Antibody Fv design against a HicA family toxin

The target was a bacterial HicA family toxin from a type II toxin-antitoxin system. The site spanned helix, strand and loop surfaces and mixed acidic and basic side chains.

Target sequence: MPRLAPIHYTEFEAFLEKIGCEYVRTEGDHNIWRKPGLKRPIVVRKKKDLPVFEIKSNLRTLGMTTDEYLKKLGK

Starting antibody Fv: VH: EVQLVESGGGLVKPGGSLKLSCAASGFTFSDSVMSWVRQSPEKRLEWVAEVLALDSEKYYPDTLTGRFTISRDNAKNTLYLEMTSLRSEDTAMYYCASLRIKSNYWGQGTLVTVSA VL: DIVMTQSPSSLAVSVGEKVTMSCRSSQSLLDDDGKDNFLAWFQQKPGQSPKMLIYWASTRYSGVPDRFTGSGSGTDFTLTISSVQAEDLAVYYCKQHFGPYTFGGGTKLEIK

Backbone model:
């Protein structure tokens, strides 16, 4: 079973666009994204590699399992 | 240059069916969330369908009775709207659109007229 | 569905005048953290498809002139044109994207 790995923030943001999230604004070193029905925004730091714990936090906000995410990425 | 070109509109009798097409170019269609929006003769705008890019999940307003089906063919850069059991209130200009902030594009529309 | 109500339905002004128009939603469009409103404004000139003008209630879309200002929060929103130009003749629509998308009925702006 494949596992989460760090991902470049622009690749993660491309994923967010594909699942219907919308960019809102940049605040300092991170970008804010929203989707209707989320309890809080998705926060993406502008880093070359987003660490796994930040990806997991965003997946919890999206209500998405690791397996769903990896399948949607085409792993 | 982004282009969205709708086709397949025309005159149809009540109860009939019609399938609209939208040819897309100038952007990465397979990465874009796509929608159909219609405009009545009274100029009211109504969103009628959306399809996500990744899993082709489809969304419709609750007010539609399941008579419309959105679909996409990413290999052909084409969006579709299949309409069945058409009624006079479905008479409208149908726009192919991407409604996201990063990719906000609208086609010129294709006219659907439902009349006896 | 979230109902969007626009007023006035039409108005006519001279070039250079200030115009305001209203959009009201049947429920709050403000997100849970109180920061962003799921509200956009569109402009539709005669014979054209709609074009995005304002998003997230107050942010101008790329290429939109400074004379267009979106404001408001929650259920009450305003589009202001500070000095109307001849090319601003259009119907203006608000749209919410908090839930399944719905548009207001439009405000028709005519130039005298």
């Amino acid at each position: 079973m494949p596992r989460l790995a760090p991902i470049h923030y622009t690749e993660f943001e491309a994923f967010l666009e594909k699942i219907g999230c919308e960019y809102v604004r940049t605040e300092g070193d991170h970008n804010i994204w929203r989707k209707p029905g989320l309890k809080r925004p998705i926060v993406v730091r502008k880093k070359k590699d987003l660490p796994v714990f930040e990806i997991k936090s965003n997946l919890r906000t999206l209500g998405m399992t690791t397996d769903e995410y990896l399948k949607k990425l085409g792993k | 240059e982004v282009q969205l070109v709708e086709s397949g509109g025309g005159l149809v009798k009540p109860g009939g069916s019609l399938k609209l097409s939208c040819a897309a170019s100038g952007f990465t269609f397979s990465d874009s969330v796509m929608s159909w929006v219609r405009q009545s003769p009274e100029k009211r705008l109504e969103w009628v369908a959306e399809v996500l890019a990744l899993d082709s999940e489809k969304y419709y307003p609750d007010t539609l009775t399941g008579r419309f089906t959105i679909s996409r063919d990413n290999a052909k850069n084409t969006l579709y709207l299949e309409m069945t059991s058409l009624r006079s209130e479905d008479t409208a200009m149908y726009y192919c659109a991407s409604l996201r902030i990063k990719s906000n594009y609208w086609g010129q529309g294709t006219l659907v007229t439902v009349s006896a | 569905d979230i109902v969007m109500t626009q007023s006035p339905s039409s108005l006519a002004v001279s070039v250079g005048e200030k115009v305001t128009m209203s959009c009201r939603s049947s429920q709050s469009l403000l997100d849970d953290d109180g920061k962003d409103n799921f509200l956009a404004w569109f402009q539709q000139k005669p014979g054209q498809s709609p074009k995005m003008l304002i998003y997230w209630a107050s942010t101008r879309y790329s290429g939109v002139p400074d004379r267009f200002t979106g404001s408001g929060s929650g259920t009450d929103f305003t589009l202001t044109i500070s000095s109307v130009q001849a090319e601003d003749l259009a119907v203006y629509y608000c749209k919410q994207h908090f839930g399944p998308y719905t548009f207001g009925g439009g405000t028709k702006l005519e130039i005298k």

All structures and binding effects described here were predicted by computation, not measured. Numbering is sequential along each chain rather than by an antibody scheme. Each design was made from, and compared with, the best one so far, called the parent sequence.

With heavy-chain alanine 53 to valine and light-chain aspartate 36 to asparagine, predicted binding was worse than that of the parent sequence. Ala53 had rested against target Lys18, and Asp36 had formed salt bridges with target Arg25 and Arg34. The mutant could not be placed reliably, so the lost charge was only a plausible cause.

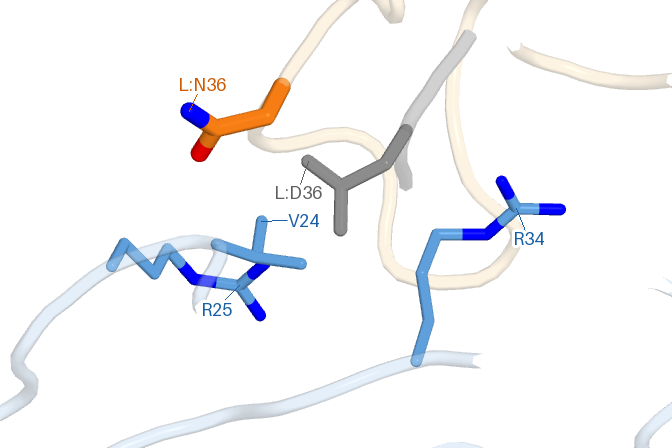
Light-chain aspartate 36 to asparagine near target Val24, Arg25 and Arg34, with the old side chain gray, the new one orange and target residues blue. Here and below, any dashes link polar atoms that lie close in one sampled model; the text follows the consensus of the predictions, so the two can differ.

Light-chain tyrosine 55 to histidine with phenylalanine 98 to tyrosine seemed to help modelled binding, and both were kept. Framework position 55 had no steady target contact with either side chain, and position 98 only grazed target Pro36 before and after. The contacts did not explain the gain.

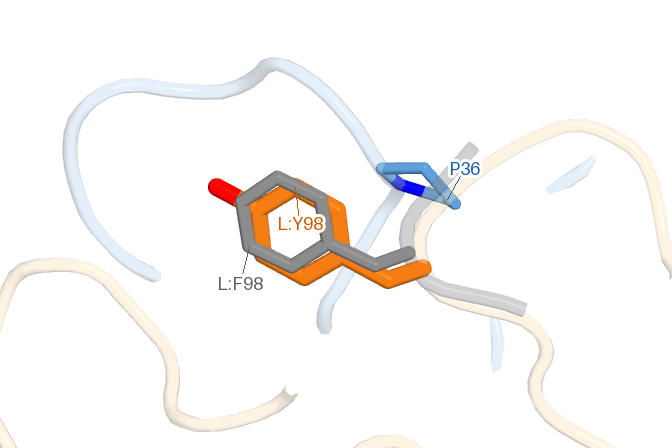
Light-chain phenylalanine 98 to tyrosine beside target Pro36.

The next design carried heavy-chain leucine 54 to isoleucine and lysine 102 to tryptophan, plus light-chain aspartate 36 to serine; predicted binding diminished. Ile54 still lay against target Phe15, Lys18 and Lys72, and Trp102 reached target Glu17 and Trp33 as well as Tyr23. Ser36, however, lost both arginine salt bridges, and light-chain Asp33 lost its own to target Arg34, probably outweighing the added packing.

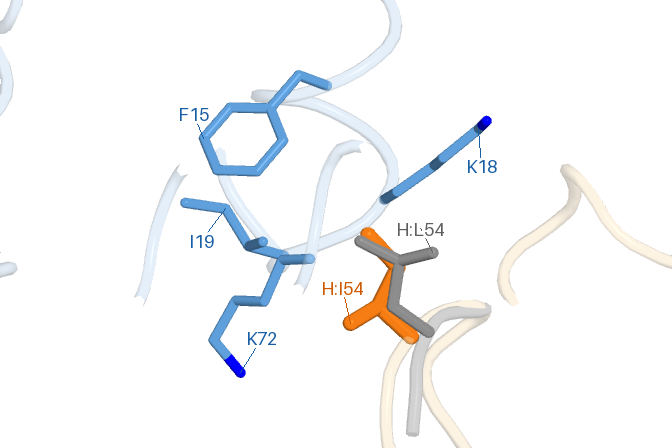
Heavy-chain leucine 54 to isoleucine among target Phe15, Lys18, Ile19 and Lys72.

Heavy-chain leucine 52 to tryptophan and leucine 54 to glutamate, with light-chain tryptophan 56 to tyrosine, were expected to lower affinity sharply. The leucines had covered the target's helical patch, while Trp56 had hydrogen-bonded to the backbone of target Tyr23 and lain against Val24 and Arg34. No trustworthy complex emerged, and the three effects could not be separated.

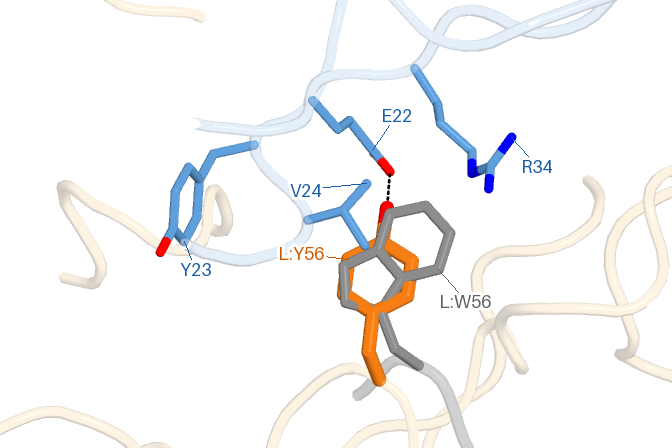
Light-chain tryptophan 56 to tyrosine near target Glu22, Tyr23, Val24 and Arg34.

Light-chain histidine 55 back to tyrosine and histidine 97 to glycine were computed against the parent sequence, with a strongly negative outcome for binding. The mutant's placement was uncertain. Glycine cannot replace the histidine side chain at position 97, which had hydrogen-bonded to target Glu22, but the reversion may also have contributed.

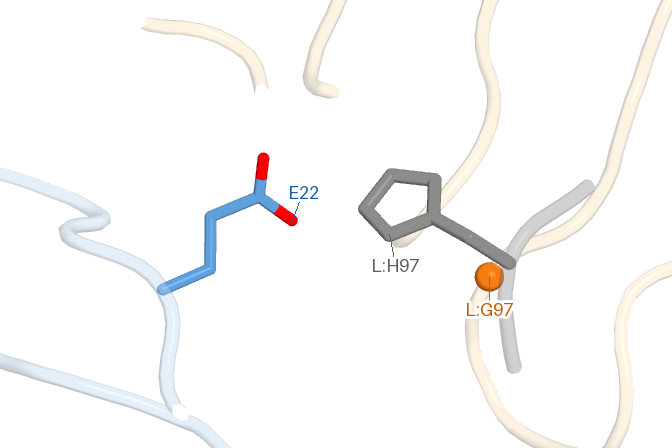
Light-chain histidine 97 to glycine beside target Glu22.

After heavy-chain aspartate 55 to asparagine and lysine 102 to arginine, predicted binding was better than that of the parent sequence, and both were carried forward. Arg102 stayed on target Tyr23 and added packing against Trp33 and a salt bridge to Glu13, as suits a long side chain with a flat, charged tip. This may have offset two lost salt bridges, from position 55 to target Lys72 and from heavy-chain Arg100 to target Glu22.

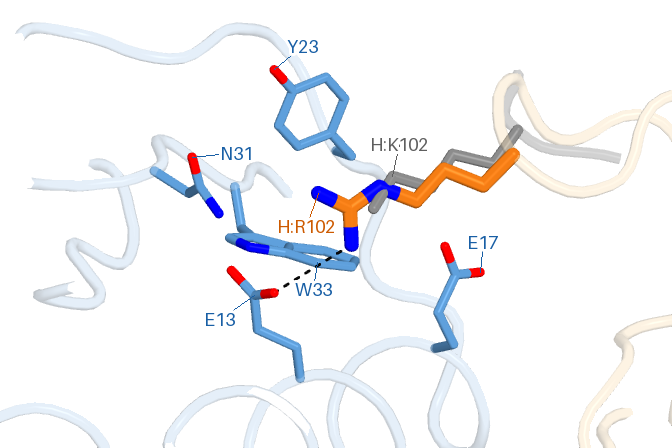
Heavy-chain lysine 102 to arginine near target Glu13, Tyr23 and Trp33.

Heavy-chain aspartate 31 to tyrosine with arginine 102 to histidine seemed to hurt modelled binding. Tyr31 lay against target Ala14 and Lys18 but gave up the salt bridge to Lys18, and His102 retained only target Tyr23. Losing two charge pairs was the likely cost.

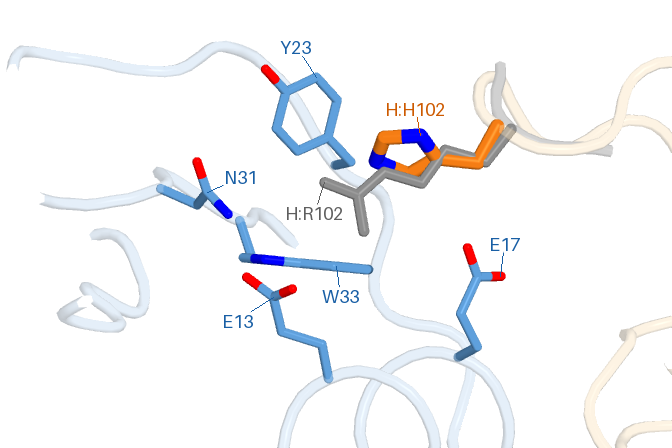
Heavy-chain arginine 102 to histidine near target Glu13, Tyr23 and Trp33.

Another design combined heavy-chain arginine 102 back to lysine with light-chain aspartate 36 to asparagine; predicted binding diminished. Lys102 kept target Tyr23 and Trp33 but lost Glu13, and neutral Asn36 merely brushed the two target arginines. Heavy-chain Arg100 regained its salt bridge to target Glu22, apparently too little to compensate.

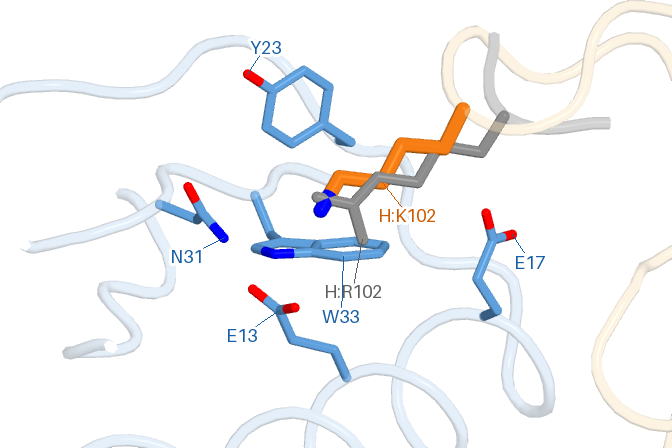
Heavy-chain arginine 102 to lysine near target Glu13, Tyr23 and Trp33.

Heavy-chain serine 30 to aspartate and leucine 54 to aspartate, with light-chain aspartate 32 to leucine, were expected to raise affinity, and all three entered the parent sequence. Asp54 traded nonpolar packing for a salt bridge to target Lys72. Asp30 just reached target Lys18, and Leu32 skimmed the target loop from Gly37 to Lys39. More negative charge facing the two helical lysines plausibly helped, though no mutation was tested alone.

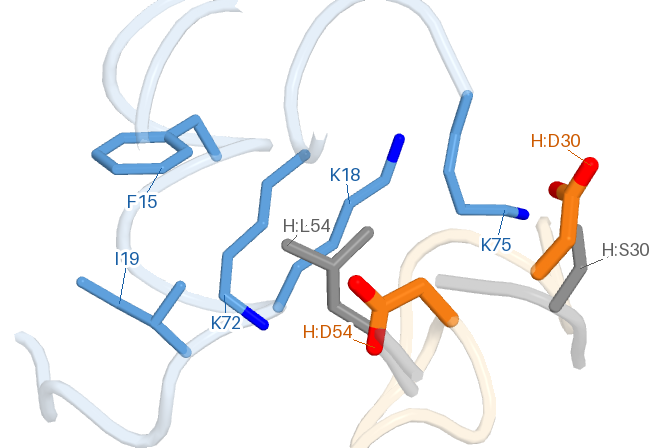
Heavy-chain leucine 54 to aspartate and serine 30 to aspartate near target Phe15, Lys18 and Lys72.

For heavy-chain alanine 53 to proline with isoleucine 101 to lysine, the computed outcome was negative for binding. Pro53 still met target Lys18, and Lys101 exchanged packing against target Tyr23 for a salt bridge to Glu17, while heavy-chain Arg102 lost its bridge to target Glu13. That loss, or proline's constraint on the loop, may have been responsible.

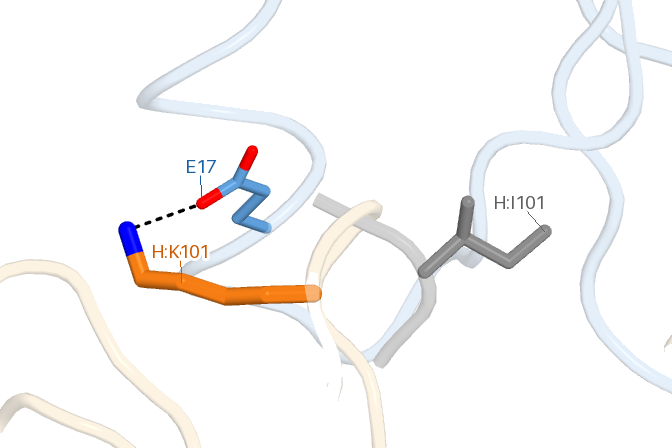
Heavy-chain isoleucine 101 to lysine beside target Glu17, with the old binder laid onto the new pose.

With heavy-chain arginine 100 to lysine and isoleucine 101 to lysine, predicted binding was better than that of the parent sequence, and both were kept. Lys100 touched target Gly20 as well as Glu22, and Lys101 again paired with target Glu17. Since Lys101 appeared in this design and the previous one, the difference presumably lay with Pro53, Lys100 or both.

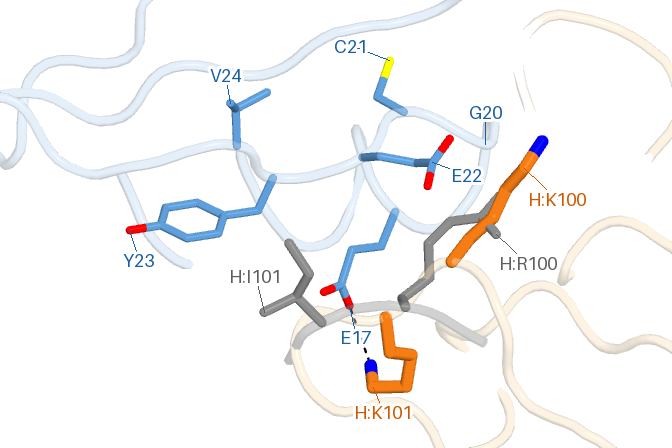
Heavy-chain arginine 100 to lysine and isoleucine 101 to lysine near target Glu17, Gly20, Glu22 and Tyr23.

Heavy-chain aspartate 31 to serine with serine 56 to asparagine seemed about neutral for modelled binding, and the parent sequence stayed. Ser31 rested against target Lys18 without a salt bridge, and Asn56 lost only a faint contact with target Lys72. The Lys18 bridge appeared dispensable here, perhaps because heavy-chain Asp30 now supplied charge nearby.

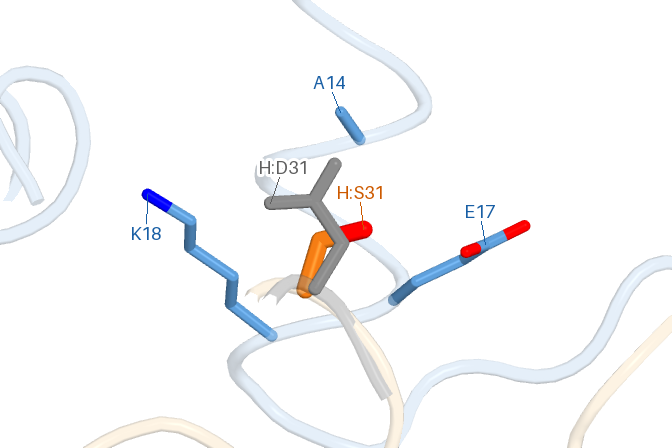
Heavy-chain aspartate 31 to serine near target Ala14, Glu17 and Lys18.

The next design had heavy-chain lysine 100 to glutamate and arginine 102 to leucine; predicted binding fell steeply. The old side chains had lain against target Gly20, Glu22 and Tyr23. No dependable structure was obtained, but removing two positive charges and adding a negative one probably suited this glutamate-rich surface poorly.

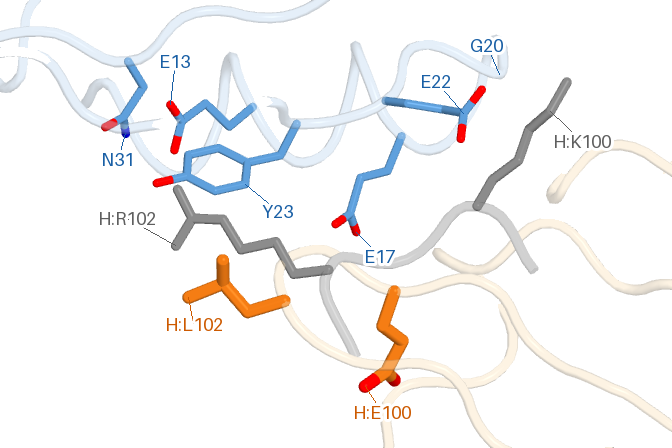
Heavy-chain lysine 100 to glutamate and arginine 102 to leucine, laid onto the earlier design's pose, near target Glu13, Glu17, Glu22 and Tyr23.

Heavy-chain leucine 99 to methionine with lysine 100 to glutamate was expected to lower affinity greatly. Leu99 had grazed target Glu22 and Lys100 had sat against it, whereas neither replacement held a steady contact. Two large losses sharing Glu100 suggested repulsion from target Glu22.

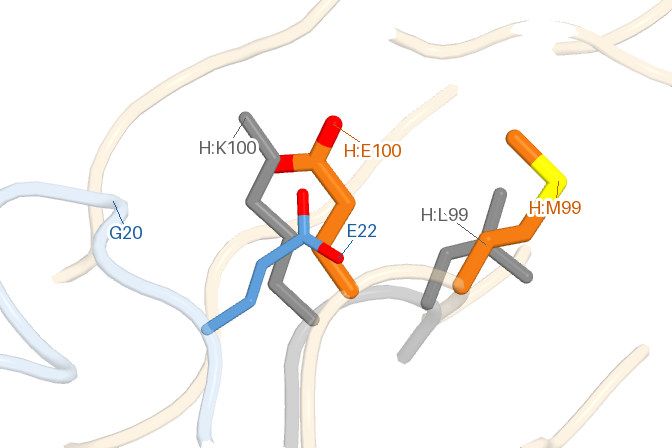
Heavy-chain lysine 100 to glutamate and leucine 99 to methionine near target Gly20 and Glu22.

Heavy-chain aspartate 54 to tryptophan, with light-chain leucine 32 to proline and phenylalanine 38 to leucine, gave a strongly negative computed outcome for binding. The mutations removed the acid paired with target Lys72 and the ring lying against target Arg34 and Pro36. Without a reliable complex, the cause remained open.

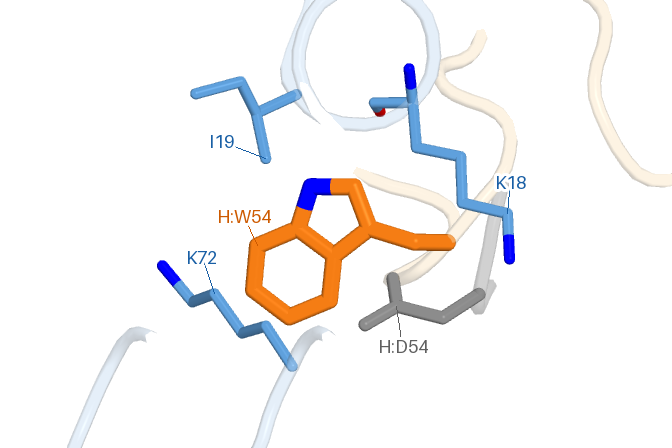
Heavy-chain aspartate 54 to tryptophan near target Lys18, Ile19 and Lys72.

After heavy-chain serine 56 to histidine and lysine 101 to leucine, plus light-chain lysine 35 to arginine, predicted binding was worse than that of the parent sequence. His56 made no steady contact, and Leu101 forfeited the salt bridge to target Glu17. Arg35 paired with target Glu27 but brought positive charge close to target Arg25 and Arg34, possibly cancelling the benefit.

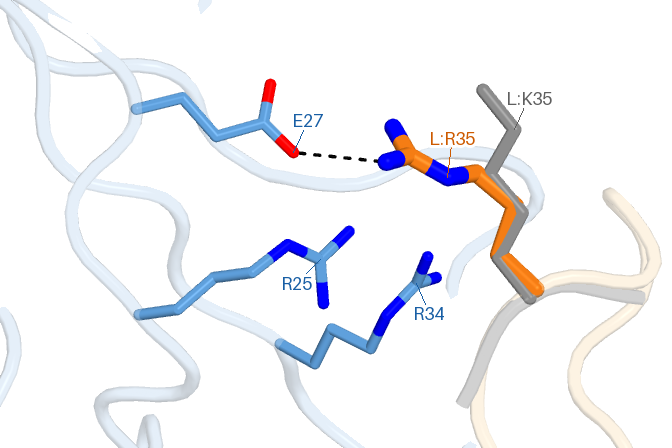
Light-chain lysine 35 to arginine near target Arg25, Glu27 and Arg34.

Heavy-chain aspartate 31 to glutamate with light-chain aspartate 36 to proline seemed to hurt modelled binding badly. Glu31 touched target Lys18 but lost the salt bridge despite keeping its charge. The proline only brushed target Val24, and losing the bridges to target Arg25 and Arg34 was probably the larger cost.

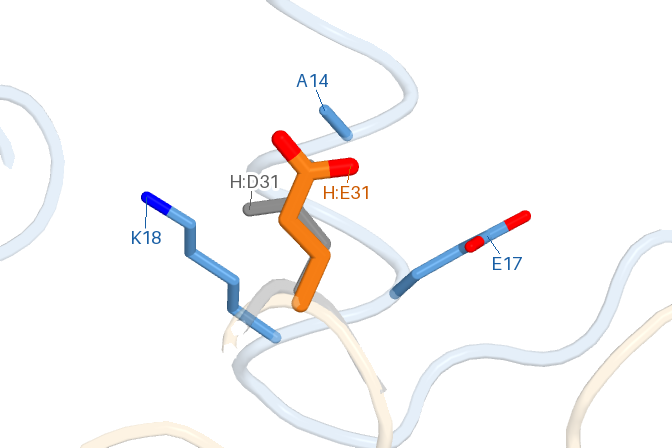
Heavy-chain aspartate 31 to glutamate near target Ala14, Glu17 and Lys18.

A further design paired heavy-chain alanine 53 to leucine with light-chain tyrosine 98 back to phenylalanine; predicted binding diminished. Tyr98 had by then settled against target Pro36, which Phe98 scarcely reached. Leu53 still met target Lys18, but the salt bridge to target Lys72 passed from heavy-chain Asp54 to Glu57. Either mutation could have caused the decline.

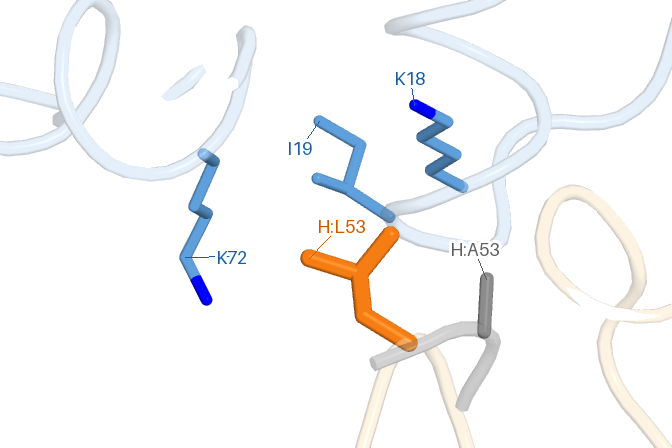
Heavy-chain alanine 53 to leucine near target Lys18, Ile19 and Lys72.

The best design overall carried heavy-chain Asp30, Asp54, Asn55, Lys100, Lys101 and Arg102, with light-chain Leu32, His55 and Tyr98. It was predicted to bind far better than the starting Fv, with a confidently modelled interface.

Final sequence: VH: EVQLVESGGGLVKPGGSLKLSCAASGFTFDDSVMSWVRQSPEKRLEWVAEVLADNSEKYYPDTLTGRFTISRDNAKNTLYLEMTSLRSEDTAMYYCASLKKRSNYWGQGTLVTVSA VL: DIVMTQSPSSLAVSVGEKVTMSCRSSQSLLDLDGKDNFLAWFQQKPGQSPKMLIHWASTRYSGVPDRFTGSGSGTDFTLTISSVQAEDLAVYYCKQHYGPYTFGGGTKLEIK

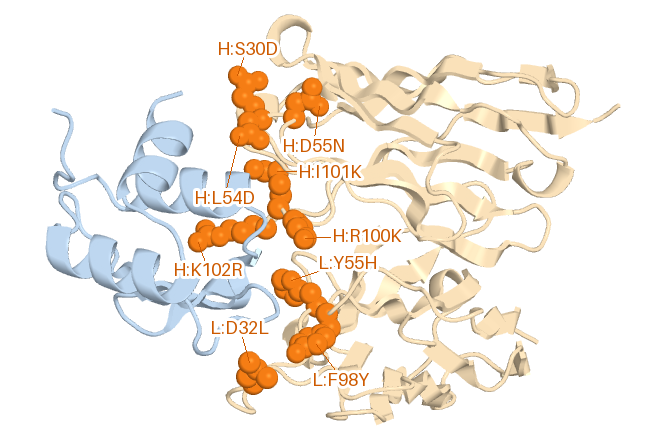
The whole final complex, with the target pale blue, the binder pale orange and side chains that differ from the start as orange spheres.

The predictions favored a binder that matched the target's charges patch by patch, although mutations always came in groups and individual roles were inferred. Light-chain Asp31, Asp33 and Asp36 gathered around target Arg34, with Asp36 also holding Arg25. Beside them, the favored side chains were aromatic: light-chain Trp56 along the target strand, Phe38 and Tyr98 on target Pro36, and His97 hydrogen-bonded to target Glu22.

On the heavy chain, the predictions favored basic residues at 100 to 102, facing target Glu17, Glu22 and Tyr23. Toward target Lys18 and Lys72 they favored short side chains: aspartate or serine at 31, alanine at 53 and aspartate at 54. The changes to avoid, seen only in designs predicted to bind worse, included removing the charge of light-chain Asp36, placing an acid at heavy-chain position 100, enlarging heavy-chain Ala53, and replacing light-chain Phe38, Trp56 or His97.